Engineer: A lysine on one strand of our target, a WGR domain protein from Leptospira, sits between two heavy-chain loops of the starting antibody Fv.

The target sequence is: MKHYLTFQDDKSDKFWQIEVSENSFTVTYGKTGTSGQTQIKTFDDKEICLKEAKKLLSEKLKKGYVETDPPISSTSSDSSKKKTQLPQKLLFLKQNQK

The starting Fv is: VH: QVQLVQSGAEVKKPGASVKVSCKASGYTFTSLQTQWVRQAPGQGLEWMGEIHLHNGRTEYTENFKDRVTMTRDTSTSTVYMELSSLRSEDTAVYYCARDSPGGSYFNSFAVWGQGTLVTVSS VL: DIQMTQSPSSLSASVGDRVTITCGASENIDDELNWYQQKPGKAPKLLIYGSDNLADGVPSRFSGSGSGTDFTLTISSLQPEDFATYYCQNAYAIPATFGQGTKVEIK

Computed backbone of the complex, before any changes:
């Protein structure tokens, strides 16, 4: 289970991601274009973990978050110094599972 | 339902260390993170850090990272917070806390220990 | 780190009054704002989570509102047992910082 959401209004431009791996789920969130922060919840049972993750996803959708595809960016040597966040976001999501 | 029971009050001299225990009881299928919050006399609440009971991962604030060590014993569902190089300003009530078992929000401390008074005096 | 600023620092009110406490965050925290009640010698008690969700067992006279950086706790009809200190808390990110507290005194 892996979902990427965005929220935008006149006060906010932010993302929220959730990924389930075994008996843990990892949430990564913050301002769009940043690495954000990561939080992990761990459960005794894989089925309970998935149920709680789906519940959290449903609550974010009800609060006005919209599911979109995760950002895809190409990494070029010159643009690596720019505010290109996608490689960091993808690595951040994977690495914070650990 | 989950309950958190802490060890008793401690009196320490400056430069000593203190180790406070927090035992979880009651069966739950929820998050295994334990948070630590302290409160000096007449002061507000200060978040110190957290430990994941399941795997021992820790996160500490900058103010405490050099002096605090959090550990766990999974066989007894007990978490320990040890604060070293104590000073008089470390006199406080130390609380352990956890998220709601069924809650969908992080850092929503629904379950608290009763608190442990640590007094540091010469 | 996200700083949380409460107003007022203290207040006195009569039983039956409507009481409002405000909390400001130094940066956008969505609706990830909690409120706690603490009575002398006791651990804090969660009242409101996620800005406006009532925790289990909390009387309906308590309510919360706000998003972004500005949040409010309201007690619609103050009761004698509501004498306590109230804290807001950033739940958006660690460190999970608290406001400095608001002491409510009943006259």
């Amino acid at each position: 289970m892996k979902h990427y959401l965005t929220f935008q209004d006149d006060k906010s431009d932010k993302f929220w991601q959730i990924e389930v791996s075994e008996n843990s789920f990892t949430v990564t969130y913050g301002k769009t274009g940043t690495s954000g922060q990561t939080q992990i919840k761990t459960f005794d049972d894989k089925e309970i973990c998935l149920k709680e993750a789906k519940k959290l996803l449903s609550e974010k959708l009800k609060k006005g978050y919209v599911e979109t595809d995760p950002p895809i960016s190409s990494t070029s040597s010159d643009s690596s110094k720019k505010k290109t966040q996608l490689p960091q976001k993808l690595l951040f999501l994977k690495q914070n599972q650990k | 339902q989950v309950q958190l029971v802490q060890s008793g009050a401690e009196v320490k001299k400056p430069g000593a260390s203190v180790k406070v225990s927090c035992k979880a009881s009651g069966y739950t299928f929820t998050s295994l993170q334990t948070q630590w919050v302290r409160q000096a006399p007449g002061q507000g609440l200060e978040w110190m850090g957290e430990i994941h009971l399941h795997n021992g991962r820790t996160e500490y604030t900058e103010n405490f990272k050099d002096r605090v060590t959090m550990t766990r014993d999974t066989s007894t569902s007990t978490v320990y917070m040890e604060l070293s190089s104590l000073r008089s300003e470390d006199t406080a009530v130390y609380y352990c806390a956890r998220d709601s078992p069924g809650g969908s929000y992080f850092n929503s401390f629904a379950v608290w220990g009763q608190g442990t008074l640590v007094t540091v005096s010469s | 780190d996200i700083q949380m600023t409460q107003s007022p620092s203290s207040l006195s009110a009569s039983v039956g009054d409507r009481v409002t406490i405000t909390c400001g965050a130094s940066e956008n925290i969505d609706d990830e704002l909690n409120w706690y009640q603490q009575k002398p010698g006791k651990a804090p008690k969660l009242l409101i989570y996620g800005s406006d969700n009532l925790a289990d067992g909390v009387p309906s006279r308590f309510s919360g509102s706000g998003s972004g950086t500005d949040f409010t706790l309201t007690i619609s009809s103050l009761q004698p047992e509501d004498f306590a200190t109230y804290y807001c808390q950033n739940a958006y990110a660690i460190p999970a910082t608290f406001g400095q507290g608001t002491k409510v005194e009943i006259k």

Analyst: That is Lys41. Every structure and binding outcome here is computed, not measured. Binder residues carry HC or LC for heavy or light chain, and unlabelled ones are the target's. Numbering runs sequentially along each chain, and the template is the best design so far.

Engineer: The first candidate pairs HC S104Y with LC I94R. HC Ser104, in CDR-H3, grazes Leu56 and Glu59, while LC Ile94 makes a backbone hydrogen bond to Gln37. What's the verdict?

Analyst: Favorable: predicted binding is stronger, and this becomes the template. HC Tyr104 rests against helical Lys55, and LC Arg94 keeps the backbone bond. The ring plausibly reaches surface that serine cannot, but neither substitution can be credited alone.

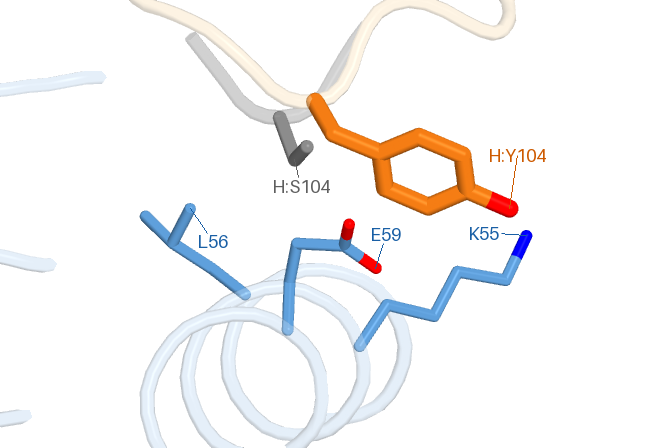
HC S104Y near Lys55, Leu56 and Glu59, with the old side chain gray, the new one orange and target residues blue. Dashes in these pictures mark polar contacts in a single prediction; the text counts only contacts that most of the models share.

Engineer: HC Gly103 brushes Lys41 and Glu52. How does HC G103T stack up against the template?

Analyst: Behind it in the predictions, so it is dropped. Threonine only skims Leu56, and HC Tyr105 loses its hydrogen bond to Lys63. In this setting, a branched residue may disturb the loop.

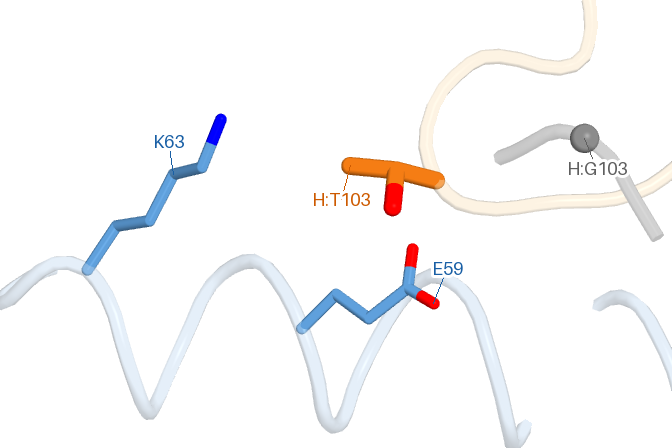
HC G103T with Glu59 and Lys63, the old binder overlaid on the new pose.

Engineer: LC Asp30, in CDR-L1, forms a salt bridge with Lys14. Is LC D30E tolerated?

Analyst: Yes, and predicted affinity even improves, making this the template. Glutamate bridges Lys14, Lys60 and Lys63, and both hydrogen-bonds to and lies against Tyr65. Its extra methylene probably carries the charge farther into this lysine cluster.

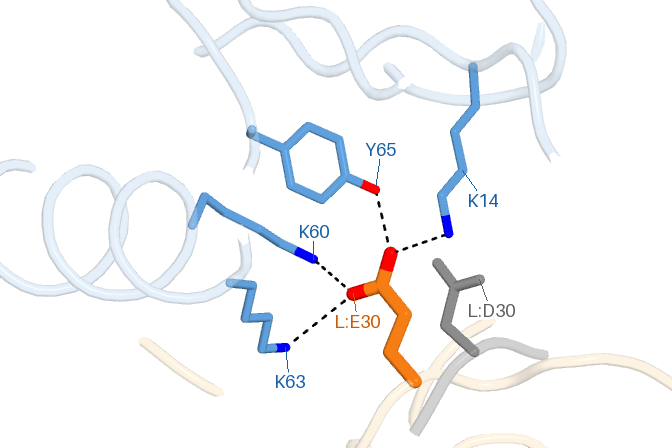
LC D30E with Lys14, Lys60, Lys63 and Tyr65.

Engineer: Suppose HC G103T comes with HC F106L. The glycine's backbone now bonds to Glu52, and the phenylalanine nestles against Phe25, Val27, Gln39, Ile40 and Lys41. What happens?

Analyst: Predicted binding falls sharply, and the template stands. No reliable bound arrangement emerges, so contacts cannot apportion the blame.

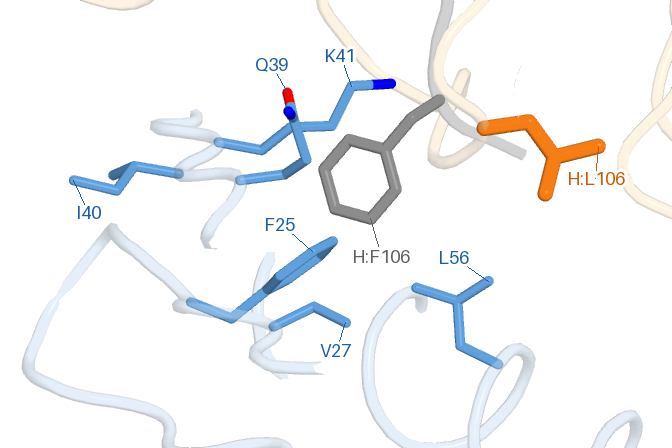
The HC F106L site with Phe25, Val27, Gln39, Ile40, Lys41 and Leu56.

Engineer: LC Glu32 forms salt bridges with Lys60 and Lys63. What's the verdict on LC E32Q?

Analyst: Unfavorable: modelled binding weakens, so glutamate stays. Glutamine finds no lasting contact, and LC Glu30 lets go of Lys63 and Tyr65. The two side chains are similar in size, which suggests that charge is what matters.

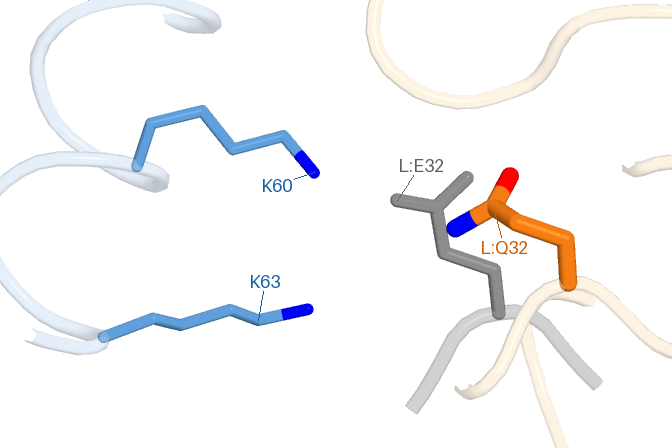
LC E32Q with Lys60 and Lys63.

Engineer: HC Ser31, in CDR-H1, leans on Lys41. How does HC S31Y compare?

Analyst: It is predicted to trail the template and is set aside. Tyrosine meets Thr42 and Phe43, but HC Leu32 loses its packing there and HC Phe29 leaves Ile48. The ring seems to displace its neighbors.

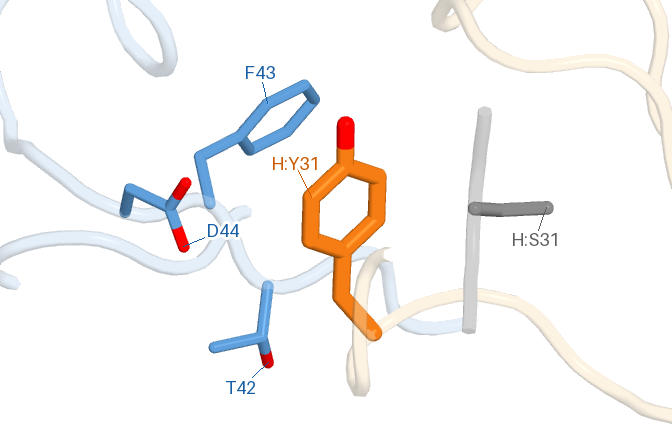
HC S31Y with Thr42, Phe43 and Asp44, the old binder overlaid on the new pose.

Engineer: HC Phe29 sits against helical Ile48. Is HC F29N tolerated?

Analyst: No, predicted affinity drops, and phenylalanine stays. Asparagine still touches Ile48, though a small polar amide is probably a poorer partner for that hydrophobic side chain.

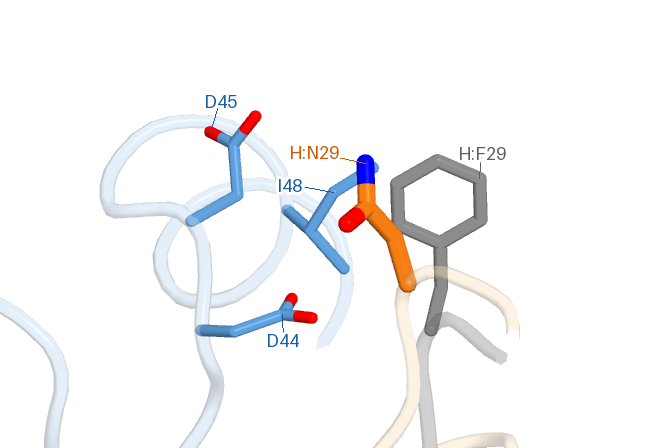
HC F29N with Asp44, Asp45 and Ile48.

Engineer: Take HC T28H with LC E30Y. The threonine barely reaches Asp44, while the glutamate engages Lys14, Lys60, Lys63 and Tyr65. What happens to binding?

Analyst: It decreases greatly in the model, so neither is kept. Histidine has no stable partner, tyrosine merely rests on Lys14, and LC Glu32 loses Lys63. The vanished salt bridges are the likelier cause, although the pairing prevents certainty.

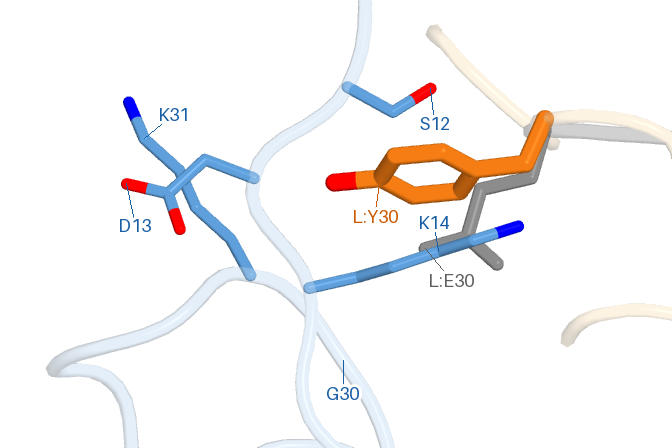
LC E30Y with Ser12, Asp13, Lys14, Gly30 and Lys31, the old binder overlaid on the new pose.

Engineer: What's the verdict on HC L32S with HC G103T? The leucine contacts Thr42, Phe43 and Asp44, with a backbone bond to Thr42, and the glycine's backbone bonds to Glu52.

Analyst: Favorable: predicted binding strengthens, and both enter the template. HC Ser32 has no steady contact and HC Phe29 leaves Ile48, but the backbones of HC Thr103 and HC Ser100 now bond to Lys41. Threonine alone fared worse on an earlier template, so its effect seems to depend on context. Perhaps the smaller serine lets the loops resettle.

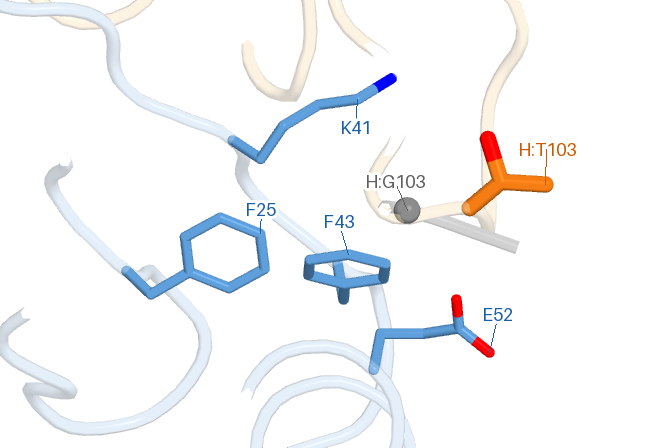
HC G103T with Phe25, Lys41, Phe43 and Glu52.

Engineer: How does HC Y104S with HC F106L stack up? The tyrosine lies along Phe25, Glu52, Lys55 and Leu56, and the phenylalanine still covers Phe25, Val27 and Gln39 through Lys41.

Analyst: Far behind in the predictions, leaving the template unchanged. Serine hydrogen-bonds to Glu52 but misses Lys55, and leucine retains only Val27 and Gln39. Losing both rings probably leaves this surface poorly filled.

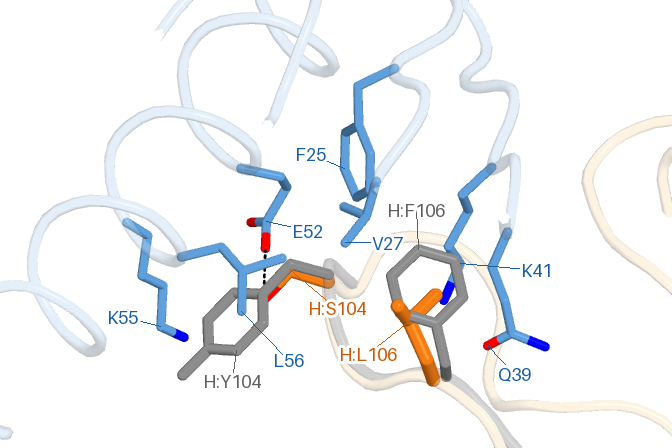
HC Y104S and HC F106L with Phe25, Val27, Gln39, Lys41, Glu52, Lys55 and Leu56.

Engineer: Is HC F106L tolerated alone, replacing those same phenylalanine contacts?

Analyst: No, much predicted affinity is lost, so the ring stays. Leucine keeps most partners but loses Ile40, and LC Tyr92 loses its backbone bond to Tyr29. This substitution could suffice to explain both paired setbacks involving it. The strands apparently need a broad, flat side chain.

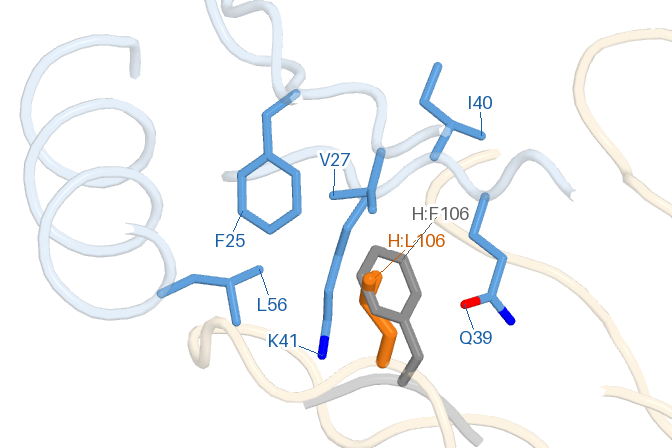
HC F106L with Phe25, Val27, Gln39, Ile40, Lys41 and Leu56.

Engineer: LC Ala96, in CDR-L3, has no persistent target contact. What happens with LC A96F?

Analyst: Predicted binding decreases steeply, and alanine stays. The model finds no dependable pose. A ring might crowd the junction of the two chains, but no contacts show this.

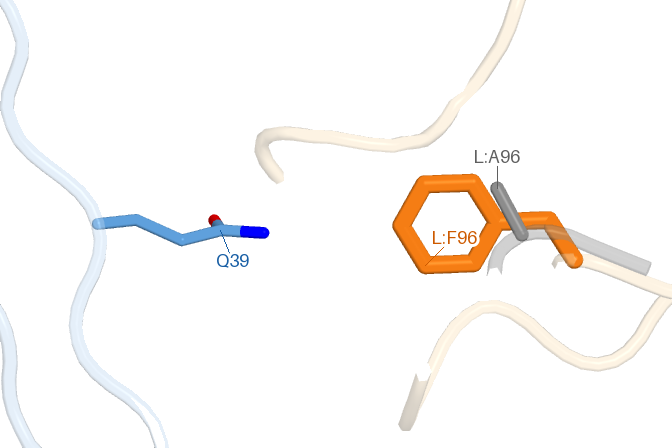
LC A96F with Gln39.

Engineer: HC Ser100 bonds to Lys41 through its backbone. What's the verdict on HC S100L?

Analyst: Favorable: binding is computed to be stronger, and this becomes the template. The backbone bond persists, HC His54 gains contact with Thr42, and HC Ser31 shifts its packing from Thr42 to Asp44. Leucine adds no target contact itself, so any benefit is probably indirect, perhaps through loop shape.

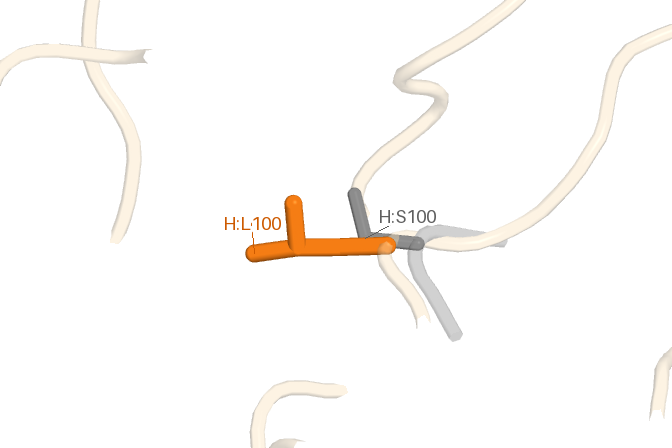
HC S100L, with no target residue close enough to be drawn.

Engineer: HC Ser31 now touches and hydrogen-bonds to Asp44. How does HC S31H compare?

Analyst: Roughly level in the predictions, so serine remains. Histidine bonds to the side chain and backbone of Asp44 and touches Phe43, while HC Arg57 loses Ile40. The gains and the loss may cancel.

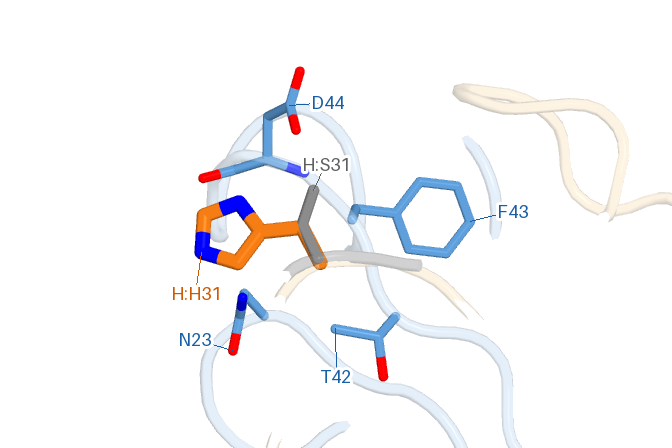
HC S31H with Asn23, Thr42, Phe43 and Asp44.

Engineer: HC Thr103 makes a backbone bond to Lys41. Is HC T103P tolerated?

Analyst: No, predicted affinity falls a long way, and threonine stays. The pose shifts and proline lands against Leu56. The Lys41 bonds from HC positions 100 and 103 disappear, as does HC Ser31's hold on Asp44. Proline's rigid backbone probably cannot follow the required path.

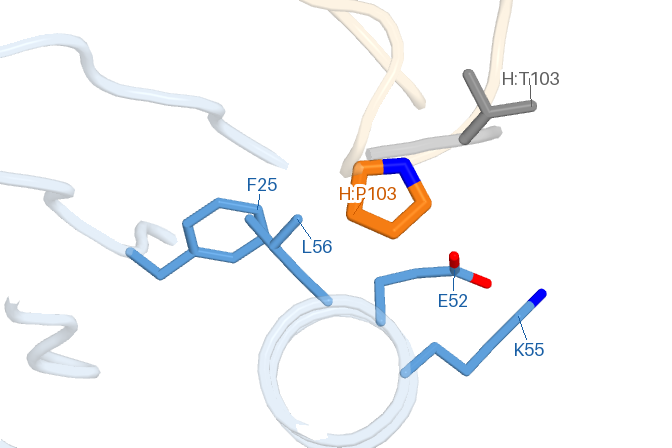
HC T103P with Phe25, Glu52, Lys55 and Leu56, the old binder overlaid on the new pose.

Engineer: Which design comes out best overall?

Analyst: The one carrying HC L32S, S100L, G103T and S104Y with LC D30E and I94R. It is predicted to bind far better than the start, with a confidently modelled interface.

Its sequence is: VH: QVQLVQSGAEVKKPGASVKVSCKASGYTFTSSQTQWVRQAPGQGLEWMGEIHLHNGRTEYTENFKDRVTMTRDTSTSTVYMELSSLRSEDTAVYYCARDLPGTYYFNSFAVWGQGTLVTVSS VL: DIQMTQSPSSLSASVGDRVTITCGASENIEDELNWYQQKPGKAPKLLIYGSDNLADGVPSRFSGSGSGTDFTLTISSLQPEDFATYYCQNAYARPATFGQGTKVEIK

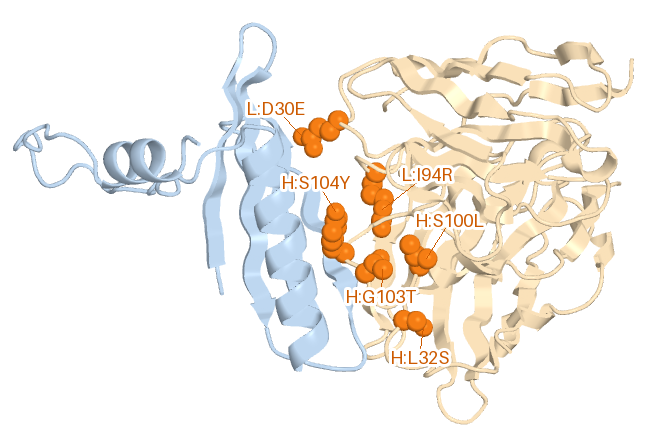
The final complex, with the target pale blue, the binder pale orange and side chains that differ from the start as orange spheres.

Engineer: So what does this target want from a binder?

Analyst: The predictions favor a CDR-H3 that holds Lys41 through backbone hydrogen bonds at HC 100, 103 and 105, with leucine at 100, and threonine at 103 alongside serine at HC 32. They favor phenylalanine at HC 106 over Phe25, Val27 and Ile40. Tyrosine at HC 104 fits along the helix, though its contribution is never isolated. Glutamates at LC 30 and 32 suit the cluster of Lys14, Lys60 and Lys63, and serine or histidine at HC 31 suits Asp44.

The predictions argue against removing those negative charges, shrinking HC 106 to leucine, or placing asparagine at HC 29, tyrosine at HC 31, proline at HC 103 or phenylalanine at LC 96.